# Fitting a nanobody to a UPF0033 domain

This site on a gammaproteobacterial UPF0033 domain-containing protein posed a problem of mixed chemistry. Its helices and an adjoining loop presented aromatic and aliphatic side chains beside histidines, lysines and aspartate. A binder had to cover the nonpolar surface without stranding polar groups away from water or a partner.

Target sequence: MKIDAIGLICPEPIMLLHKAIHESDSGQIIELIATDPAAKKDVEKFCEFLCHQLISFEKKDDQLIFRIKKK

Starting nanobody (VHH): EVQLVESGGGLVQAGGSLRLSCAASGFPISNAFLYWYRQAPGKEREWVAAISLSGVIKYADSVKGRFTISRDNSKNTVYLQMNSLKPEDTAVYYCNVYHLTKSGSFDEYWGQGTQVTVSS

Structure prediction before any mutation:
Amino acid sequence: MKIDAIGLICPEPIMLLHKAIHESDSGQIIELIATDPAAKKDVEKFCEFLCHQLISFEKKDDQLIFRIKKK
Amino acid sequence: EVQLVESGGGLVQAGGSLRLSCAASGFPISNAFLYWYRQAPGKEREWVAAISLSGVIKYADSVKGRFTISRDNSKNTVYLQMNSLKPEDTAVYYCNVYHLTKSGSFDEYWGQGTQVTVSS
Repeated sequence: MKIDAIGLICPEPIMLLHKAIHESDSGQIIELIATDPAAKKDVEKFCEFLCHQLISFEKKDDQLIFRIKKK
Repeated sequence: EVQLVESGGGLVQAGGSLRLSCAASGFPISNAFLYWYRQAPGKEREWVAAISLSGVIKYADSVKGRFTISRDNSKNTVYLQMNSLKPEDTAVYYCNVYHLTKSGSFDEYWGQGTQVTVSS
């Protein structure tokens, strides 16, 4: 599942991630693309608190690309 | 029971300062997005300042350098220190919180607002 959060500012990228997690099955992988610099630390906190796995993070130009595995 | 109680508003002359408080009960502010908004009469509500879920702080351009958002987790309270106030800052100020629950949902809460009036 891919989430396009380009141009969105907090809390919107995390709210979209939350919705995608809710709609997913355990073990599914979600890709989030965001441009808000706050998203990196917010995704880390979200995954840590809810015990989802942040598989990878990549910064490409001004885009932040996350891959998250639902616990 | 969840409550947000704002305080610290009032009448102040231009160039003055006020500190707003938003005391939260029923949930910890450490797992939340924390916002201040304001709404002047006849205008749409506008964002003022935020502390993100991870603690990243942001301001609207119109208040940057004059306003400071902070929190005290031991008092479960969010603050807005407003310095160098201008008549344009006159509005009802609202505390807004998105609390991340352990079930993975966000609960949204708003305070009732506190009036700030800046006279010239």

All structures and outcomes here were computational predictions, with nothing measured at the bench. Residues are numbered sequentially along each chain, not by an antibody scheme. Each trial was built on and compared with the baseline, the best design up to that point.

## Around the target's phenylalanines

In trial 1, Leu53→Arg/Leu100→Trp made predicted binding weaker. Leu53 in CDR2 had rested against target Lys45 and Phe46, and Leu100 in CDR3 against target Phe46 and Phe49. The variant could not be placed reliably. Either a charge near the lysine or a bulky indole may have disrupted the patch.

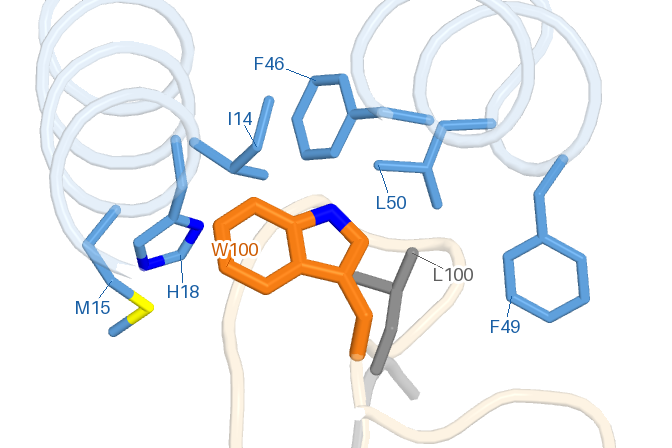
Leu100→Trp overlaid on the earlier pose near target Phe46, Phe49 and Leu50, with the old side chain gray, the new one orange and target residues blue. Dashes in these pictures mark polar contacts in a single prediction; the text counts only contacts that most of the models share.

Trial 2, Phe33→Leu/Leu53→Asn, scored below the baseline. The CDR1 phenylalanine had spanned target Cys10, Pro11, Ile14 and Asp42. No dependable pose emerged, but both substitutions reduced nonpolar surface, a plausible cause of the loss.

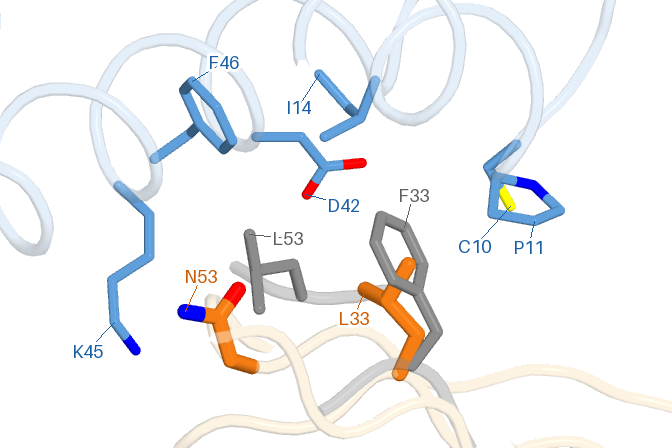
Phe33→Leu/Leu53→Asn overlaid on the earlier pose, with target Cys10, Pro11, Asp42 and Phe46.

Lys102→Arg in CDR3, trial 3, left computed binding about the same. Arginine kept the contact with target Phe49 and added a hydrogen bond to its backbone, perhaps only replacing one to water. The starting design remained the baseline.

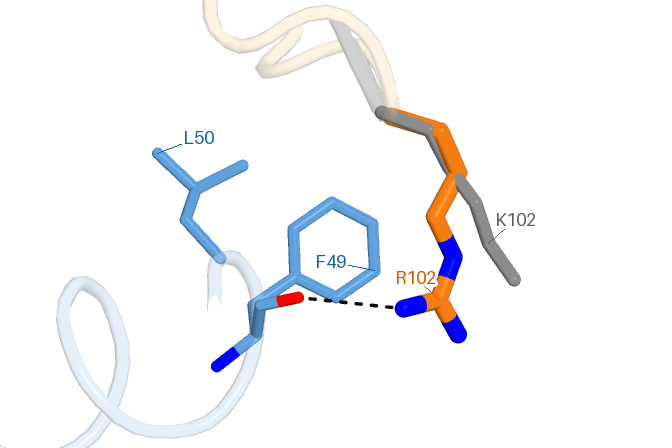
Lys102→Arg beside target Phe49 and Leu50.

## CDR3 and the target's loop

With Thr101→Tyr/Phe106→Leu in trial 4, predicted binding was stronger, and both CDR3 substitutions entered the baseline. Tyr101, like threonine, only grazed target Phe49 and Leu50. Leu106 gave up target Ile14, kept Met15 and Hisself18, and gained a backbone hydrogen bond to that histidine, while binder Leu100 reached target Leu50. The loop may have settled more closely, though neither substitution could be credited alone.

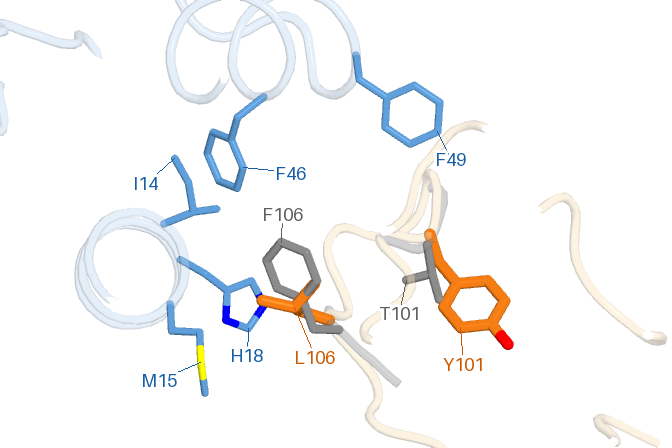
Thr101→Tyr/Phe106→Leu with target Ile14, Met15, His18 and Phe49.

Trial 5 combined Tyr35→Leu/Lys102→Arg, and computed binding went up sharply. Tyr35 in CDR1 had lain against target Cys10 and Pro11 and hydrogen-bonded to the Cys10 backbone. Leucine hardly reached either, but framework Trp47 now met target Ile9. Arg102 made the same contacts that lysine had in this baseline. Since arginine alone had changed little earlier, the smaller residue at 35 was the likelier cause, possibly by letting the target's loop approach the framework. Both substitutions were carried forward.

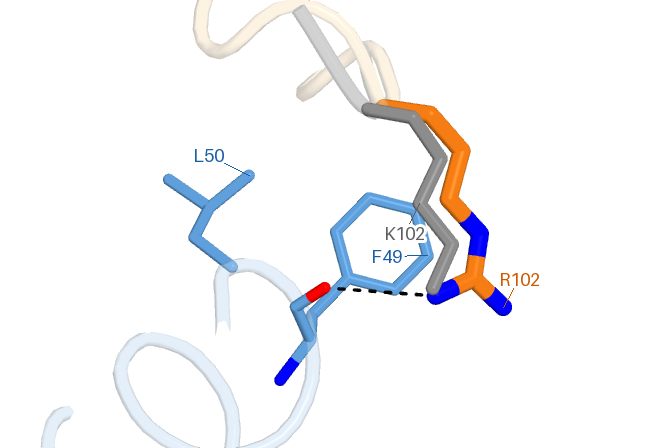
Lys102→Arg next to target Phe49 and Leu50.

The predicted effect of Tyr101→Asp/Gly104→Arg, trial 6, was strongly negative. The backbone hydrogen bond from Gly104 to target His18 vanished, and both new side chains merely skimmed the target. Binder Arg102 picked up target Leu50, but Leu100 lost it, and Trp47 parted from target Ile9. Glycine may have allowed a CDR3 shape that arginine could not, although the new acid could also have contributed.

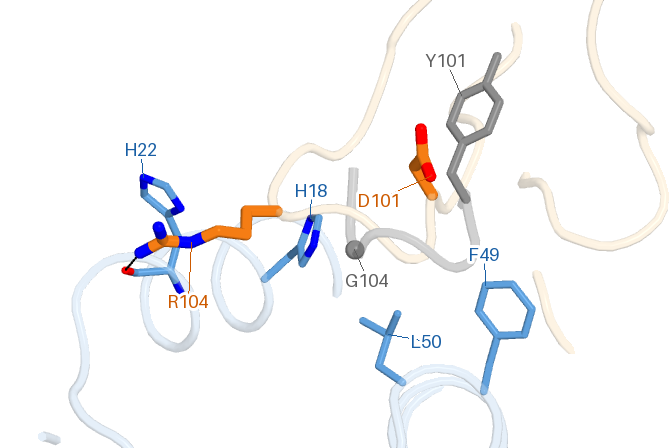
Tyr101→Asp/Gly104→Arg with target His18, His22, Phe49 and Leu50.

## CDR2 and the target's aspartates

The Leu53→Phe variant of trial 7 was predicted to bind more weakly. The ring retained target Lys45 and Phe46 and reached Phe49, and both it and binder Ser30 gained backbone hydrogen bonds to that lysine. The backbone bond to target Asp42 survived, but leucine's packing against that residue did not. The contacts did not clearly explain the decline; a rigid ring may simply have fitted less comfortably.

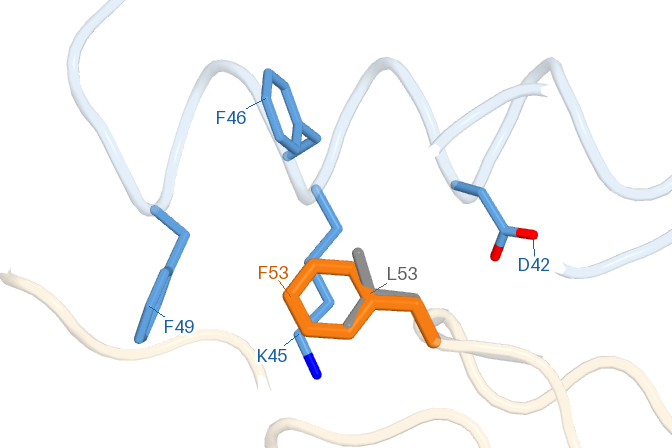
Leu53→Phe among target Asp42, Lys45, Phe46 and Phe49.

In trial 8, Ser52→Val/Leu106→Gln scored far below the baseline. Ser52 had touched target Cys10 and hydrogen-bonded to Asp42, while Leu106 had covered target Met15 and His18. The new arrangement was too uncertain to read. Valine removed a hydroxyl beside a carboxylate and glutamine put an amide in place of a nonpolar contact, so either could have been costly.

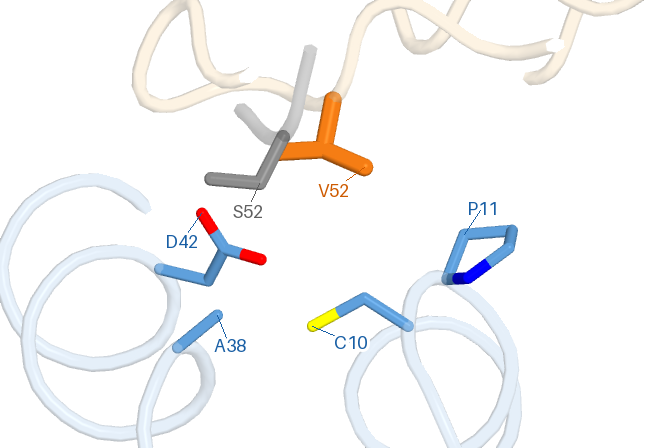
Ser52→Val near target Cys10, Pro11, Ala38 and Asp42.

Val56→Phe, in trial 9, made no appreciable difference to predicted binding. The ring extended valine's contact with target Ala38 to Pro37, and binder Ser30 and Leu53 gained backbone hydrogen bonds to target Lys45. This position apparently had room for bulk without rewarding it, and valine stayed.

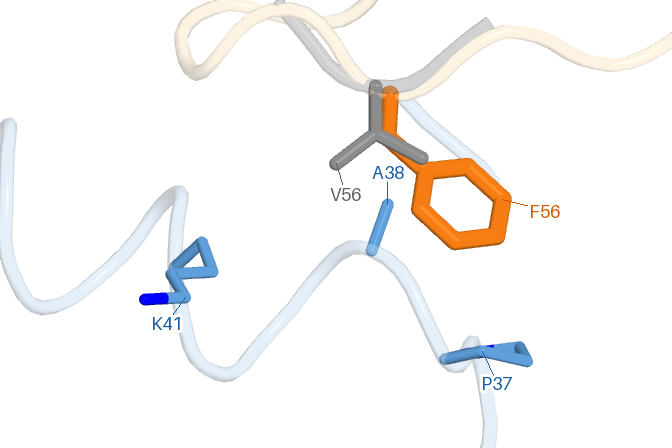
Val56→Phe beside target Pro37, Ala38 and Lys41.

Trial 10, Ala50→Gly/Lys58→Asn, scored level with the baseline and was not kept. Binder Ala50 had only brushed target Cys10, whereas Lys58 had formed a salt bridge with target Asp36. Neither replacement held a lasting contact. Binder Leu35 gained target Pro11, and Phe33 lost target Asp42. The salt bridge seemed dispensable, as ion pairs often are when water competes for them.

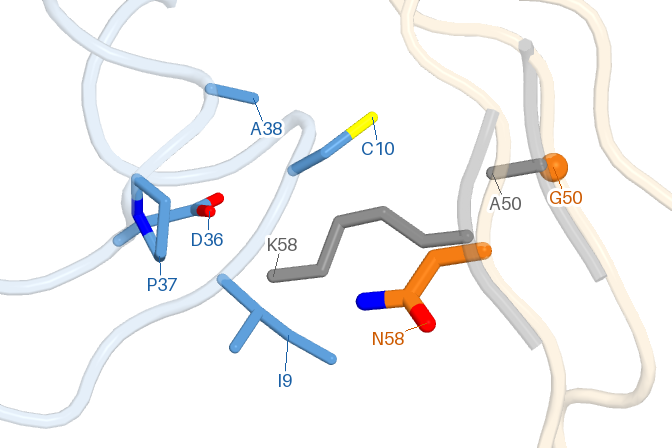
Ala50→Gly/Lys58→Asn with target Ile9, Cys10 and Asp36.

## CDR1 and the base of CDR3

Computed binding went down steeply with Leu35→Tyr/Tyr101→Glu in trial 11. Tyr35 recovered its hydrogen bond and packing at target Cys10 and Pro11, while binder Trp47 lost target Ile9, mirroring trial 5. Glu101 remained at the fringe of target Phe49 and Leu50. Tyrosine may have held the framework away, but this trial and trial 6 both put an acid at 101, so charge could not be excluded.

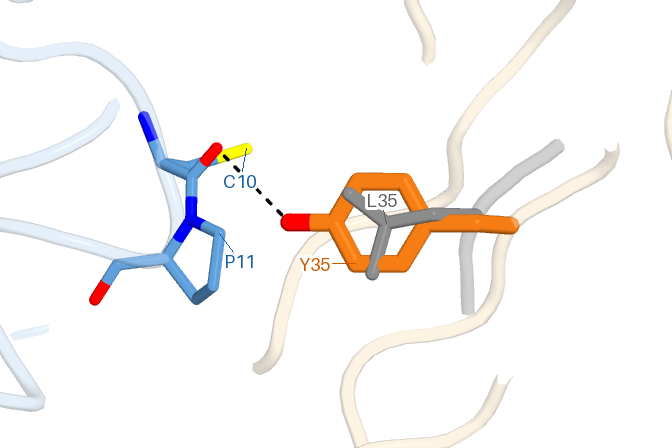
Leu35→Tyr against target Cys10 and Pro11.

For Asn31→Glu in CDR1, trial 12, the predicted effect was negative. Both side chains leaned on target Phe49, but binder Leu53 lost its packing against target Asp42. The local contacts explained little, though a carboxylate may have been harder than an amide to accommodate against an aromatic ring.

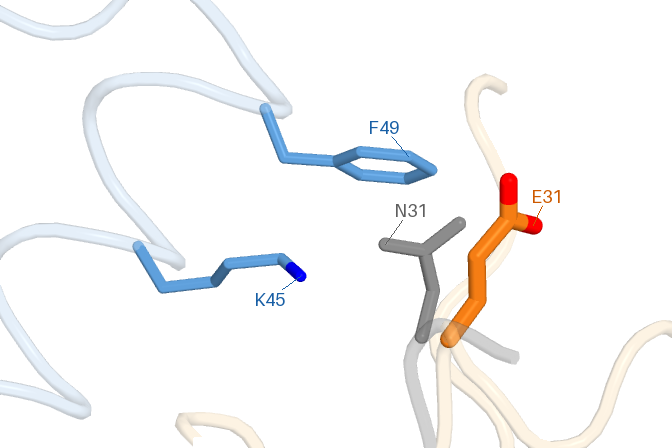
Asn31→Glu near target Lys45 and Phe49.

Trial 13 introduced Ser52→Tyr/Leu100→Gly, and predicted binding was much weaker. The complex had no trustworthy geometry. Tyrosine was probably too large for serine's place between target Cys10 and Asp42, and glycine deleted the side chain that had joined target Phe46, Phe49 and Leu50. Their effects could not be separated.

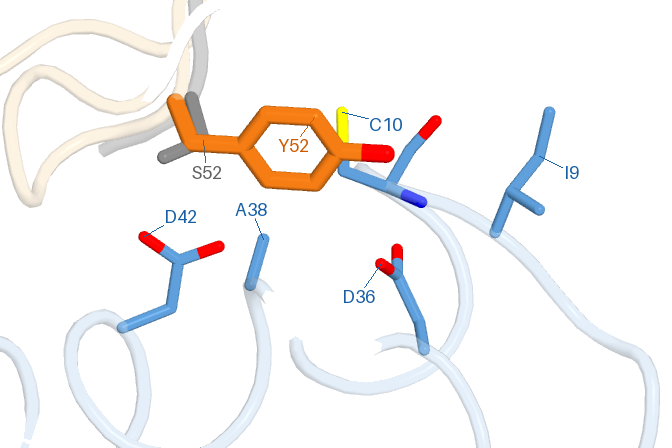
Ser52→Tyr superimposed on the earlier pose, with target Cys10, Asp36, Ala38 and Asp42.

Tyr98→Gly, trial 14, sent computed binding far down. This CDR3 tyrosine had covered target Pro11 and Met15, and without it the binder found no convincing placement. As a lone substitution, it showed that the position mattered, whether through the ring's packing or because glycine loosened the base of the loop.

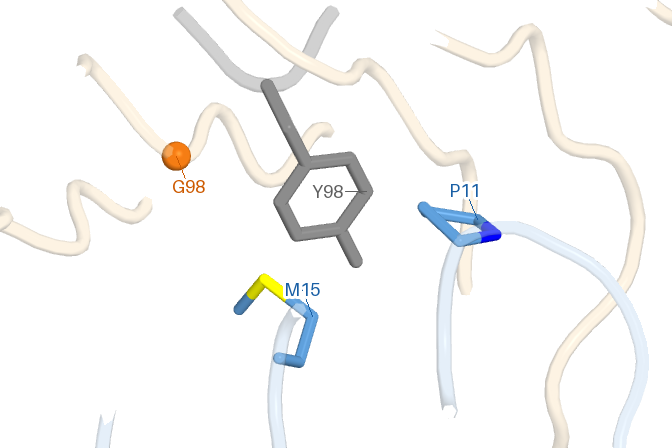
Tyr98→Gly beside target Pro11 and Met15.

## CDR2 and its neighbours

In trial 15, the Lys58→Pro variant was predicted to bind more tightly and became the baseline. Proline surrendered the salt bridge to target Asp36 and made no persistent contact itself. Binder Ser52 lost its packing against target Cys10, but Leu35 settled onto target Pro11 and Trp47 hydrogen-bonded to the target's Cys10 backbone. Trial 10 had also lost the bridge and gained the Leu35 contact, without benefit. The gain therefore more likely came from the Trp47 bond or from proline stiffening the backbone.

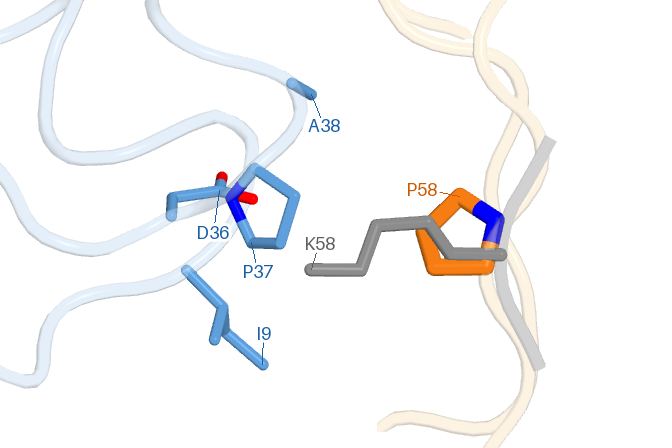
Lys58→Pro with target Ile9, Asp36, Pro37 and Ala38.

Leu53→Trp/Ser54→Tyr had a large negative predicted effect in trial 16. Ser54 had sat against target Lys41 and Asp42, bonding to the aspartate through both backbone and side chain, and Leu53 had supplied another backbone bond. No clear pose remained. The large rings may have crowded this tight polar arrangement.

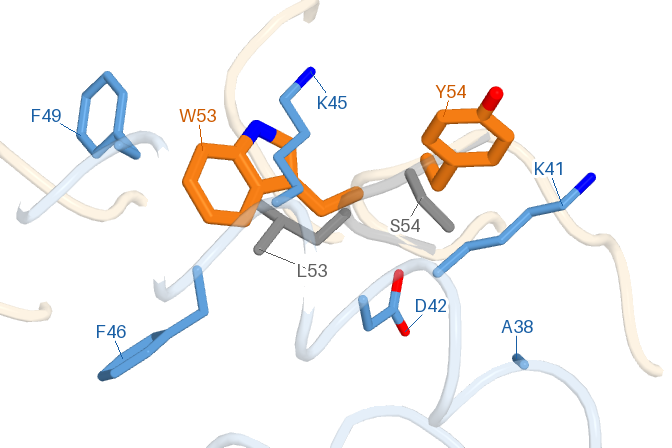
Leu53→Trp/Ser54→Tyr overlaid on the earlier pose, near target Lys41, Asp42, Lys45 and Phe46.

Trial 17, Phe33→Ala/Leu53→Phe, scored far below the baseline. Alanine held none of Phe33's contacts with target Cys10, Pro11, Ile14 and Asp42. Phe53 kept the backbone bond to target Asp42 but left Lys45 and Phe46 for Ile14, perhaps drifting toward the vacated space. Binder Leu106 also lost its backbone bond to target His18. Phe53 alone had cost less in trial 7, suggesting that removing the CDR1 ring added to the damage.

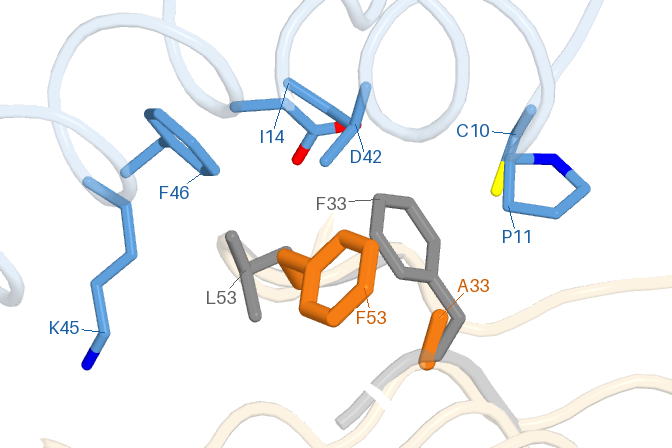
Phe33→Ala/Leu53→Phe among target Cys10, Pro11, Ile14, Asp42 and Phe46.

## The whole interface

The best design came from trial 15 and carried Tyr35→Leu/Lys58→Pro/Thr101→Tyr/Lys102→Arg/Phe106→Leu. Its predicted binding was much stronger than that of the starting nanobody, and its interface was modelled with confidence.

Final sequence: EVQLVESGGGLVQAGGSLRLSCAASGFPISNAFLLWYRQAPGKEREWVAAISLSGVIPYADSVKGRFTISRDNSKNTVYLQMNSLKPEDTAVYYCNVYHLYRSGSLDEYWGQGTQVTVSS

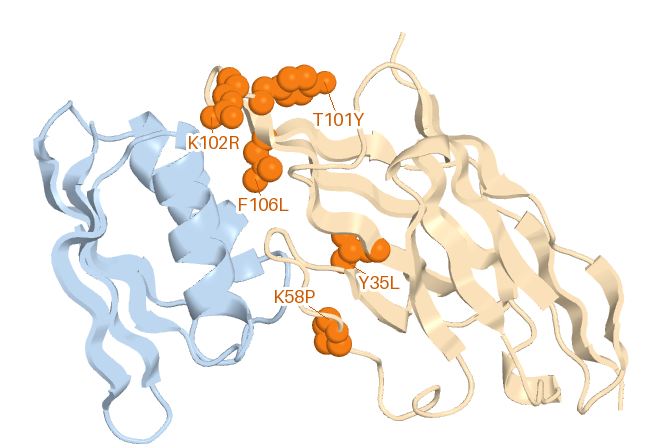
The final complex, with the target pale blue, the binder pale orange and side chains that differ from the start as orange spheres.

The predictions favored a binder with aromatic rings at 33 and 98, around target Pro11, and leucines at 53, 100 and 106, over the helical surface bearing target Phe46, Phe49 and Met15. Small hydrogen-bonding residues, Ser52 and Ser54, suited target Asp42, while Gly104 offered its backbone to target His18. Leucine at 35 and proline at 58 accompanied closer engagement of framework Trp47 with the target's loop. Position 56 tolerated a ring, and 102 accepted lysine or arginine.

The predictions disfavored phenylalanine at binder position 53, glutamate at 31 and glycine at 98. Paired substitutions also warned, less specifically, against shrinking Phe33, enlarging the serines or Gly104, replacing Leu100, making 53 or 106 polar, and placing an acid at 101. Overall, they favored well-sized nonpolar side chains around a compact polar grip on target Asp42, and extra contacts alone were no assurance of tighter predicted binding.